# Designing a nanobody against a halobacterial DUF7344 protein

Target, a DUF7344 domain-containing protein from Halobacteria (possibly one domain of it): MTQQQLYPREIDDLLNLIANHRRRSVLSYFRDSTADVTSVSTLANEISDQCPGDAERVARQLHHSALPRLADAGVVDYDARSNVVQYRGHTELEILLDGIADL

Starting nanobody: QVQLVESGGGSVQAGGSLRLSCAASGNISSIKVVGWFRQAPGKEREGVAALDLVRGRTYYADSVKGRFTVSLDNAKNTVYLQMNSLKPEDTALYYCAAAPYPGFGRRLSTDFYDYWGQGTQVTVSA

In silico complex, binder last:
């Protein structure tokens, strides 16, 4: 019998990570994509109709807030110099996001 | 465990069509994503198409978009790859693969899949 459980604190961390609209938009982009790598400008353009402001403002917000936060959690690799974002995968986060997608 | 068996390969002239089948057996209820891959001689195995059974979505490599279609026959536990407008560069050994979890962005990467078939040859002559 294999047991794969999250501690309560880990569940709180995942829920906090998806409690932000911009972070969910980034994750949904990768959910719908065939690739796990993109540029900040491509990402900003693709999610801009889901976020306040135009694509340029969305790109700044991704750079300053959403992408660093996702990178600190190990969910993406984000290189601010090259503006490349790579999705690393996170099974429990993907399950949580899929669970709320129909709300 | 899951077993996958491909069939439907063969030889066709450029512009022709083939339909590949991937029949699944074993613990098939665990399968969440099915993918199609191909490997030409001297090249690495590359992702061609995927069917996400959880989200009901299909994904395609740019090189095959508009020409290939993946579909499911749930009653037969079989996934199909319809290949139209075939080109000589589509010549390869084609594999189906299966994964027991949904994915984000990695569905055309070989590392995403746990189970693999043995492959079926597709040859497209000029």
């Amino acid at each position: 019998m294999t047991q794969q459980q999250l501690y309560p604190r880990e569940i709180d961390d995942l829920l906090n990570l998806i409690a932000n609209h911009r972070r969910r938009s980034v994750l949904s982009y990768f959910r719908d994509s065939t690739a796990d790598v993109t540029s900040v400008s491509t990402l900003a353009n693709e999610i801009s109709d889901q976020c306040p402001g135009d694509a340029e403002r969305v790109a700044r917000q991704l750079h300053h807030s959403a992408l660093p936060r996702l990178a600190d959690a190990g969910v993406v690799d984000y290189d601010a110099r090259s503006n490349v974002v790579q999705y690393r995968g996170h099974t429990e986060l993907e399950i949580l996001l899929d669970g709320i997608a129909d709300l | 465990q899951v077993q996958l068996v491909e069939s439907g390969g063969g030889s066709v002239q450029a512009g022709g069509s083939l339909r590949l089948s991937c029949a699944a057996s074993g613990n098939i209820s665990s399968i969440k994503v099915v993918g199609w891959f191909r490997q030409a001689p001297g090249k690495e195995r590359e992702g061609v198409a995927a069917l996400d059974l959880v989200r009901g979505r299909t994904y395609y490599a740019d090189s095959v978009k508009g020409r290939f279609t993946v579909s499911l026959d749930n009653a037969k536990n079989t996934v199909y790859l319809q290949m139209n407008s075939l080109k000589p560069e589509d010549t390869a050994l084609y594999y189906c693969a299966a994964a027991p979890y949904p994915g984000f962005g990695r569905r055309l990467s070989t590392d995403f899949y746990d189970y693999w078939g043995q492959g079926t040859q597709v040859t497209v002559s000029a």

The target site combines helical residues (L27, S28, F30, R31, T91, E94, I95, L97, D98), Y87 on a strand, and loop residues D32 to D36, G89 and H90. Numbering is sequential along each chain, not an antibody scheme.

Every structure, gain, loss and tie here is a computational estimate, not a measurement. All changes are in the nanobody, and each trial is compared with the baseline, the best design so far. The starting design has no reliably modelled pose.

## Trial 1

What does Y59->W/Y101->S do?

Prediction: The pair outperforms the start in silico and becomes the baseline. A defined pose appears, with W59 in CDR2 resting on target T34 and hydrogen-bonding to the backbone of target D32. S101 in CDR3 touches target T91. Either change, or both, could be responsible.

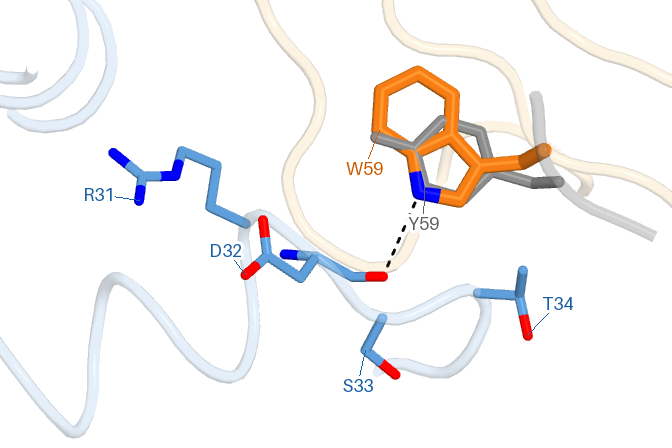
Y59->W near target R31 to T34, with the old side chain gray, the new one orange and the target blue. Here and below, any dashes link polar atoms that lie close in one sampled model; only those that persist from model to model count as bonds in the text.

## Trial 2

How does R55->H/F104->R fare?

Prediction: It underperforms badly in silico, with no dependable pose. R55 in CDR2 had a salt bridge to target D102, while F104 in CDR3 nestled among target L27, F30, R31, Y87, E94, L97 and D98. A charge probably suits that partly hydrophobic pocket poorly, though the lost bridge may also matter.

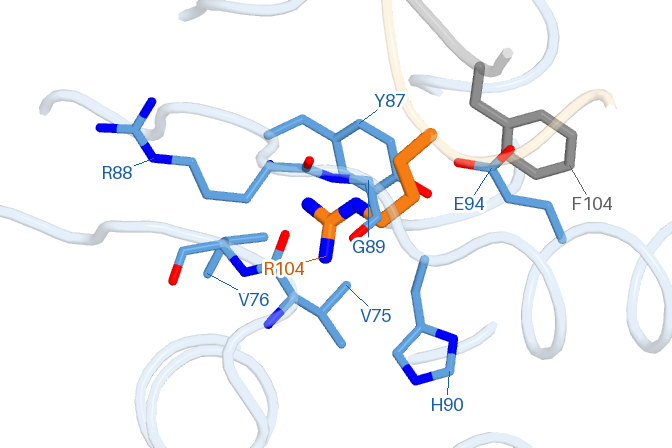
F104->R overlaid on the baseline pose, near target Y87, H90 and E94.

## Trial 3

What about F104->L/L108->S, both in CDR3?

Prediction: These changes are expected to hurt greatly. The pose becomes uncertain. Leucine is hydrophobic but lacks the broad ring that occupied the pocket, and serine offers less surface than L108 laid against target T34. Their effects cannot be separated.

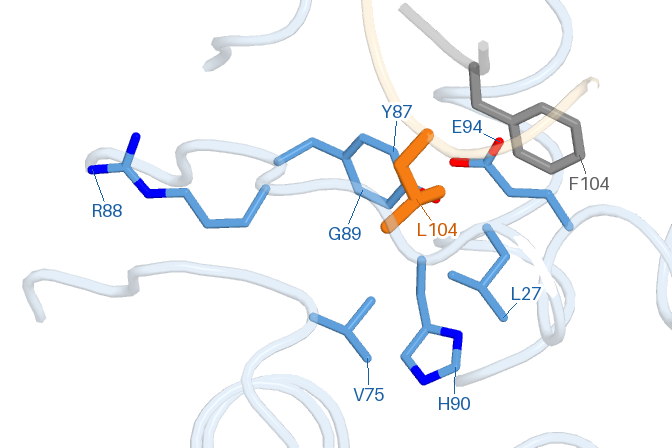
F104->L overlaid on the baseline pose, near target L27, Y87 and E94.

## Trial 4

What follows from W59->Y/G105->T?

Prediction: The variant underperforms by a wide margin in silico and has no settled pose. G105 in CDR3 made backbone-to-backbone hydrogen bonds with target F30 and D36, a close approach that branched threonine may obstruct. The W59 indole is also gone.

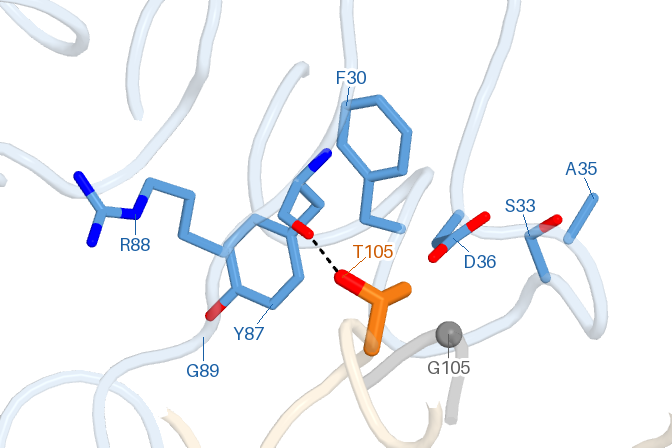
G105->T near target F30, S33, A35 and D36.

## Trial 5

What happens with F104->L/G105->R?

Prediction: Again the pair is expected to hurt severely. No reliable pose remains. It alters both the pocket-filling ring and the glycine that meets the target backbone, and either loss could be enough.

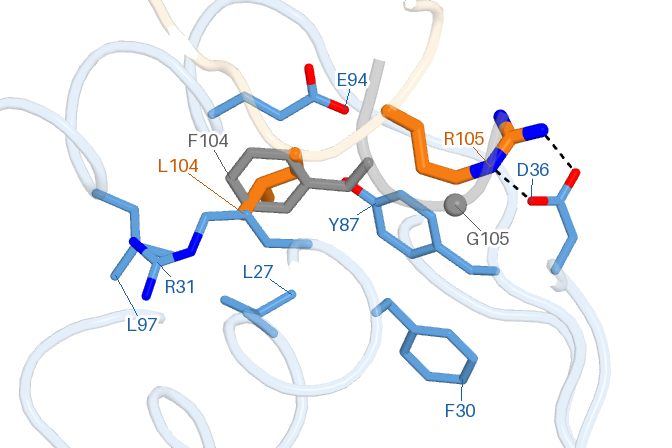
F104->L/G105->R near target F30, R31, D36 and Y87.

## Trial 6

How does G103->K in CDR3 compare?

Prediction: This single change sharply underperforms in silico. The backbone of G103 hydrogen-bonded to target E94. Lysine might seem a natural partner for that acid, yet the pose is no longer defined, suggesting that the loop needs glycine's small size or flexibility here.

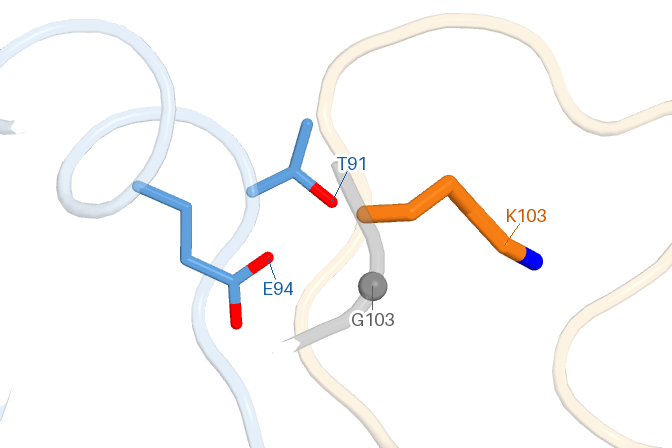
G103->K overlaid on the baseline pose, near target T91 and E94.

## Trial 7

What does R57->K in CDR2 bring?

Prediction: It is expected to help greatly and is carried forward. The salt bridge from R57 to target D32 gives way to simple packing by K57, and the nanobody's R55 now touches target R31. These contacts do not readily explain so large a gain.

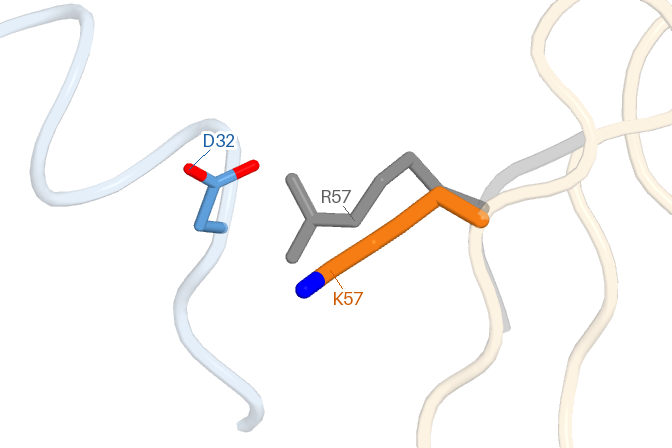
R57->K beside target D32.

## Trial 8

What is the effect of F104->W?

Prediction: Tryptophan underperforms in silico, so the baseline keeps F104. The larger ring retains the pocket contacts and the backbone hydrogen bond to target E94, and adds target L27, which phenylalanine no longer reaches in this baseline. The contacts leave the decline unexplained.

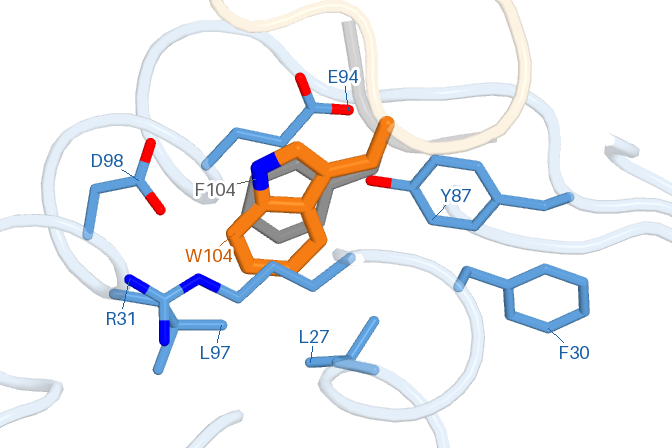
F104->W among target L27, F30, R31, Y87, E94, L97 and D98.

## Trial 9

How does W59->Y/S101->Y turn out?

Prediction: Restoring both original tyrosines is expected to hurt substantially. The contacts of W59 with target D32 and T34, and of S101 with target T91, disappear along with the pose. The pair from trial 1 evidently still matters with K57 present.

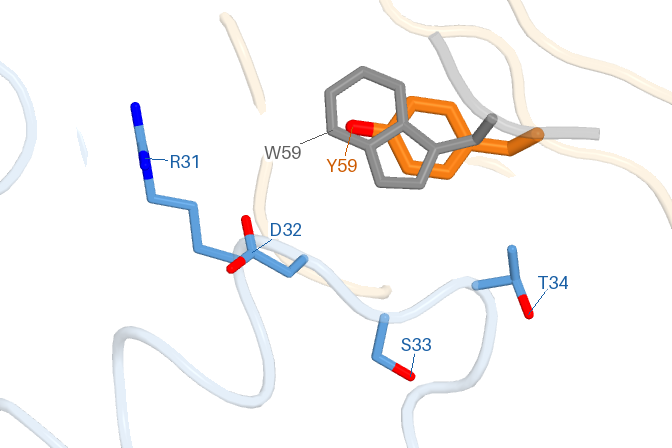
W59->Y near target R31, D32, S33 and T34.

## Trial 10

What does K32->R/F104->W do?

Prediction: The combination outperforms the baseline in silico and replaces it. In CDR1, K32 lay against target I95, whereas R32 forms a salt bridge with target D98. W104 again extends to target L27. Since tryptophan alone hurt in trial 8, arginine appears to drive the gain, perhaps because its broad charged tip pairs well with aspartate.

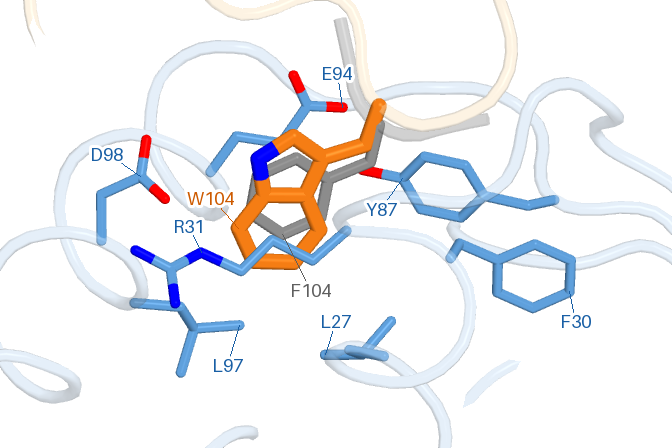
F104->W surrounded by target L27, F30, R31, Y87, E94, L97 and D98.

## Trial 11

What about S109->R in CDR3?

Prediction: It roughly ties the baseline in silico and is not kept. S109 had no stable target contact, while arginine packs against target D36 and forms a salt bridge with it. An ion pair at the rim may gain little over contact with water.

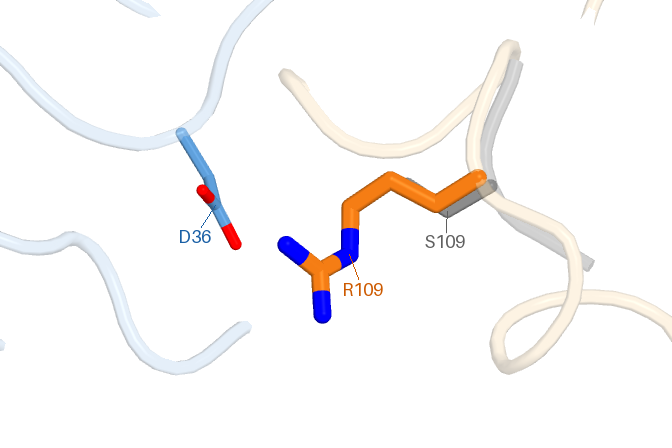
S109->R beside target D36.

## Trial 12

How does P102->L/R106->G, both in CDR3, fare?

Prediction: A heavy loss in silico: the variant underperforms and has no trustworthy pose. P102 sat against target E94 and I95, while R106 touched target D36 and formed a salt bridge with E94. Losing proline's rigidity, arginine's charge or both may unsettle the loop.

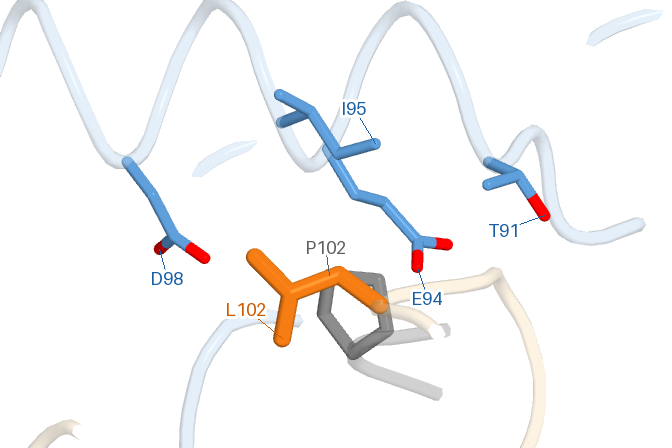
P102->L overlaid on the baseline pose, near target T91, E94, I95 and D98.

## Trial 13

What follows from G105->H/L108->M?

Prediction: The changes are expected to hurt badly. The pose is unresolved. Methionine is a mild substitute for the leucine on target T34, so suspicion falls on histidine crowding the backbone bonds to target F30 and D36. All three replacements of G105 lose the pose, though each comes with another change.

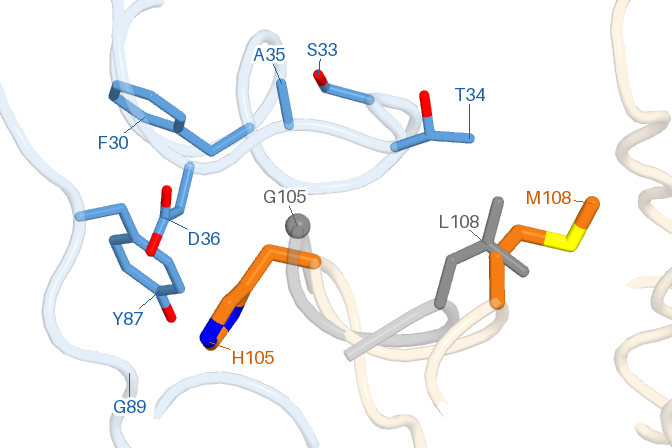
G105->H/L108->M near target F30, T34 and D36.

## Trial 14

What happens with W59->Y/W104->F?

Prediction: The smaller rings underperform in silico. The pose survives, and Y59 still touches target D32 and T34, but without the hydrogen bond to the D32 backbone. F104 loses target L27, and K57 loses target D32. The cost cannot be assigned to one change.

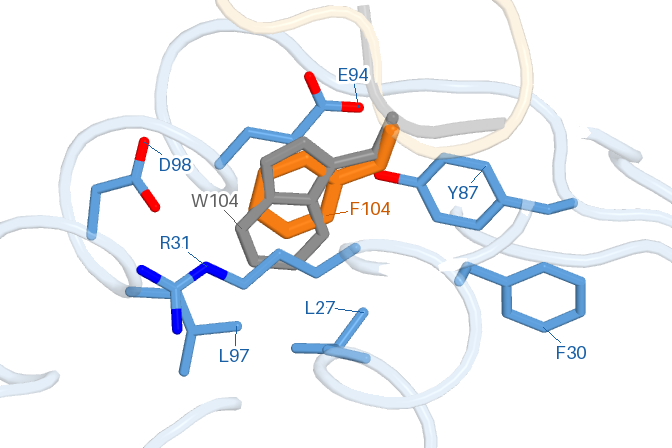
W104->F among target L27, F30, R31, Y87, E94, L97 and D98.

## Trial 15

How does T110->P in CDR3 compare?

Prediction: It is expected neither to help nor to hurt, and the baseline stays. Neither side chain holds a steady contact with the target. S101 gains a hydrogen bond to target T91, with no evident benefit.

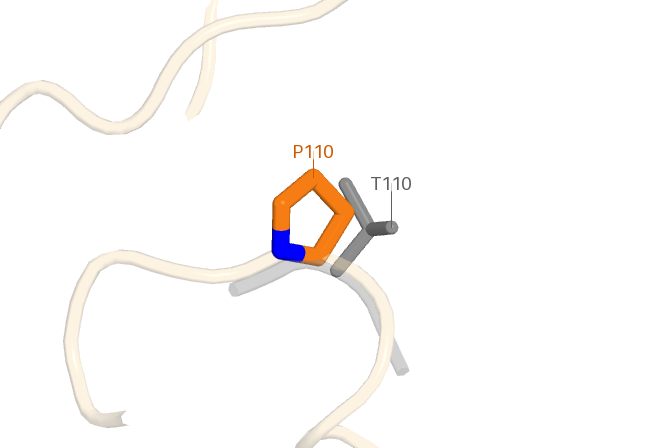
T110->P, with no target residue close enough to be drawn.

## Trial 16

What does R55->H/W104->F do?

Prediction: This pair underperforms markedly in silico. R55 had a salt bridge to target D32 and packed against target R31 despite their like charges; histidine instead hydrogen-bonds to target D98. F104 loses target L27 and D98, and W59 stops packing on target D32. A weaker hold around D32 may contribute, but neither change is isolated.

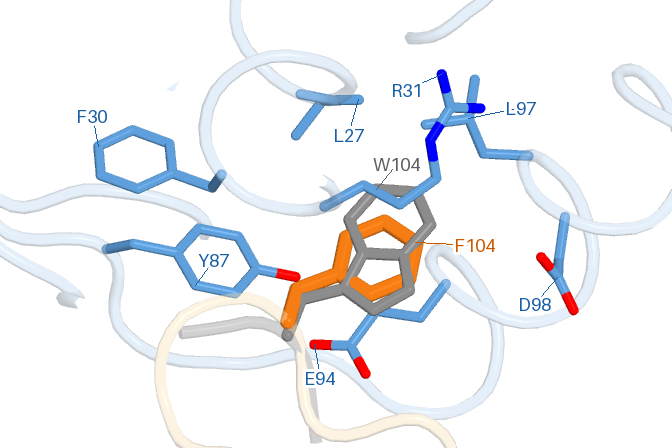
W104->F within the site formed by target L27, F30, R31, Y87, E94, L97 and D98.

## The best design

The design from trial 10 is best overall. It carries K32->R/R57->K/Y59->W/Y101->S/F104->W, far outperforms the start in silico, and has a confidently predicted interface.

Final sequence: QVQLVESGGGSVQAGGSLRLSCAASGNISSIRVVGWFRQAPGKEREGVAALDLVRGKTWYADSVKGRFTVSLDNAKNTVYLQMNSLKPEDTALYYCAAAPSPGWGRRLSTDFYDYWGQGTQVTVSA

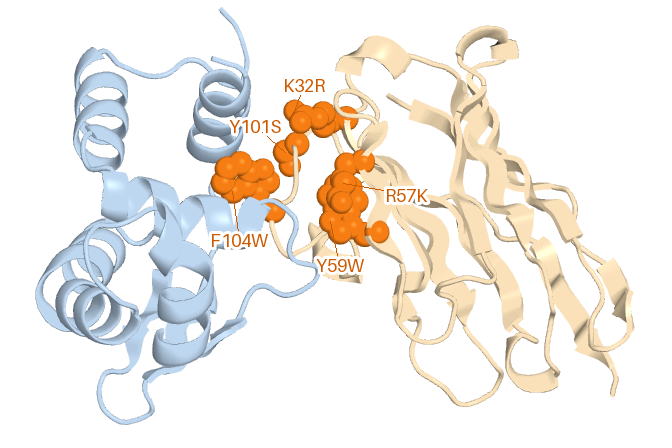
The final complex, with the target pale blue, the nanobody pale orange and side chains that differ from the start as orange spheres.

## What this target wants

The predictions favor a CDR3 that places an aromatic ring at 104 in the pocket around target F30, Y87 and L97. Tryptophan appears in the best design, but alone it does not beat phenylalanine. Glycines at 103 and 105 flank the ring, with backbone hydrogen bonds to target E94 and to target F30 and D36, respectively. Support comes from small S101 at target T91, rigid P102 at target I95, positive R106 at target E94 and hydrophobic L108 at target T34.

In the other loops, the predictions favor R32 facing target D98, and R55, K57 and W59 gathered around target D32. Lysine is strongly preferred to arginine at 57.

They argue against lysine at 103 and, less certainly because the changes came in pairs, against side chains at 105, leucine or arginine at 104, histidine at 55 and tyrosine at 59. The changes at 109 and 110 bring no expected benefit, and an extra salt bridge does not by itself predict a better design.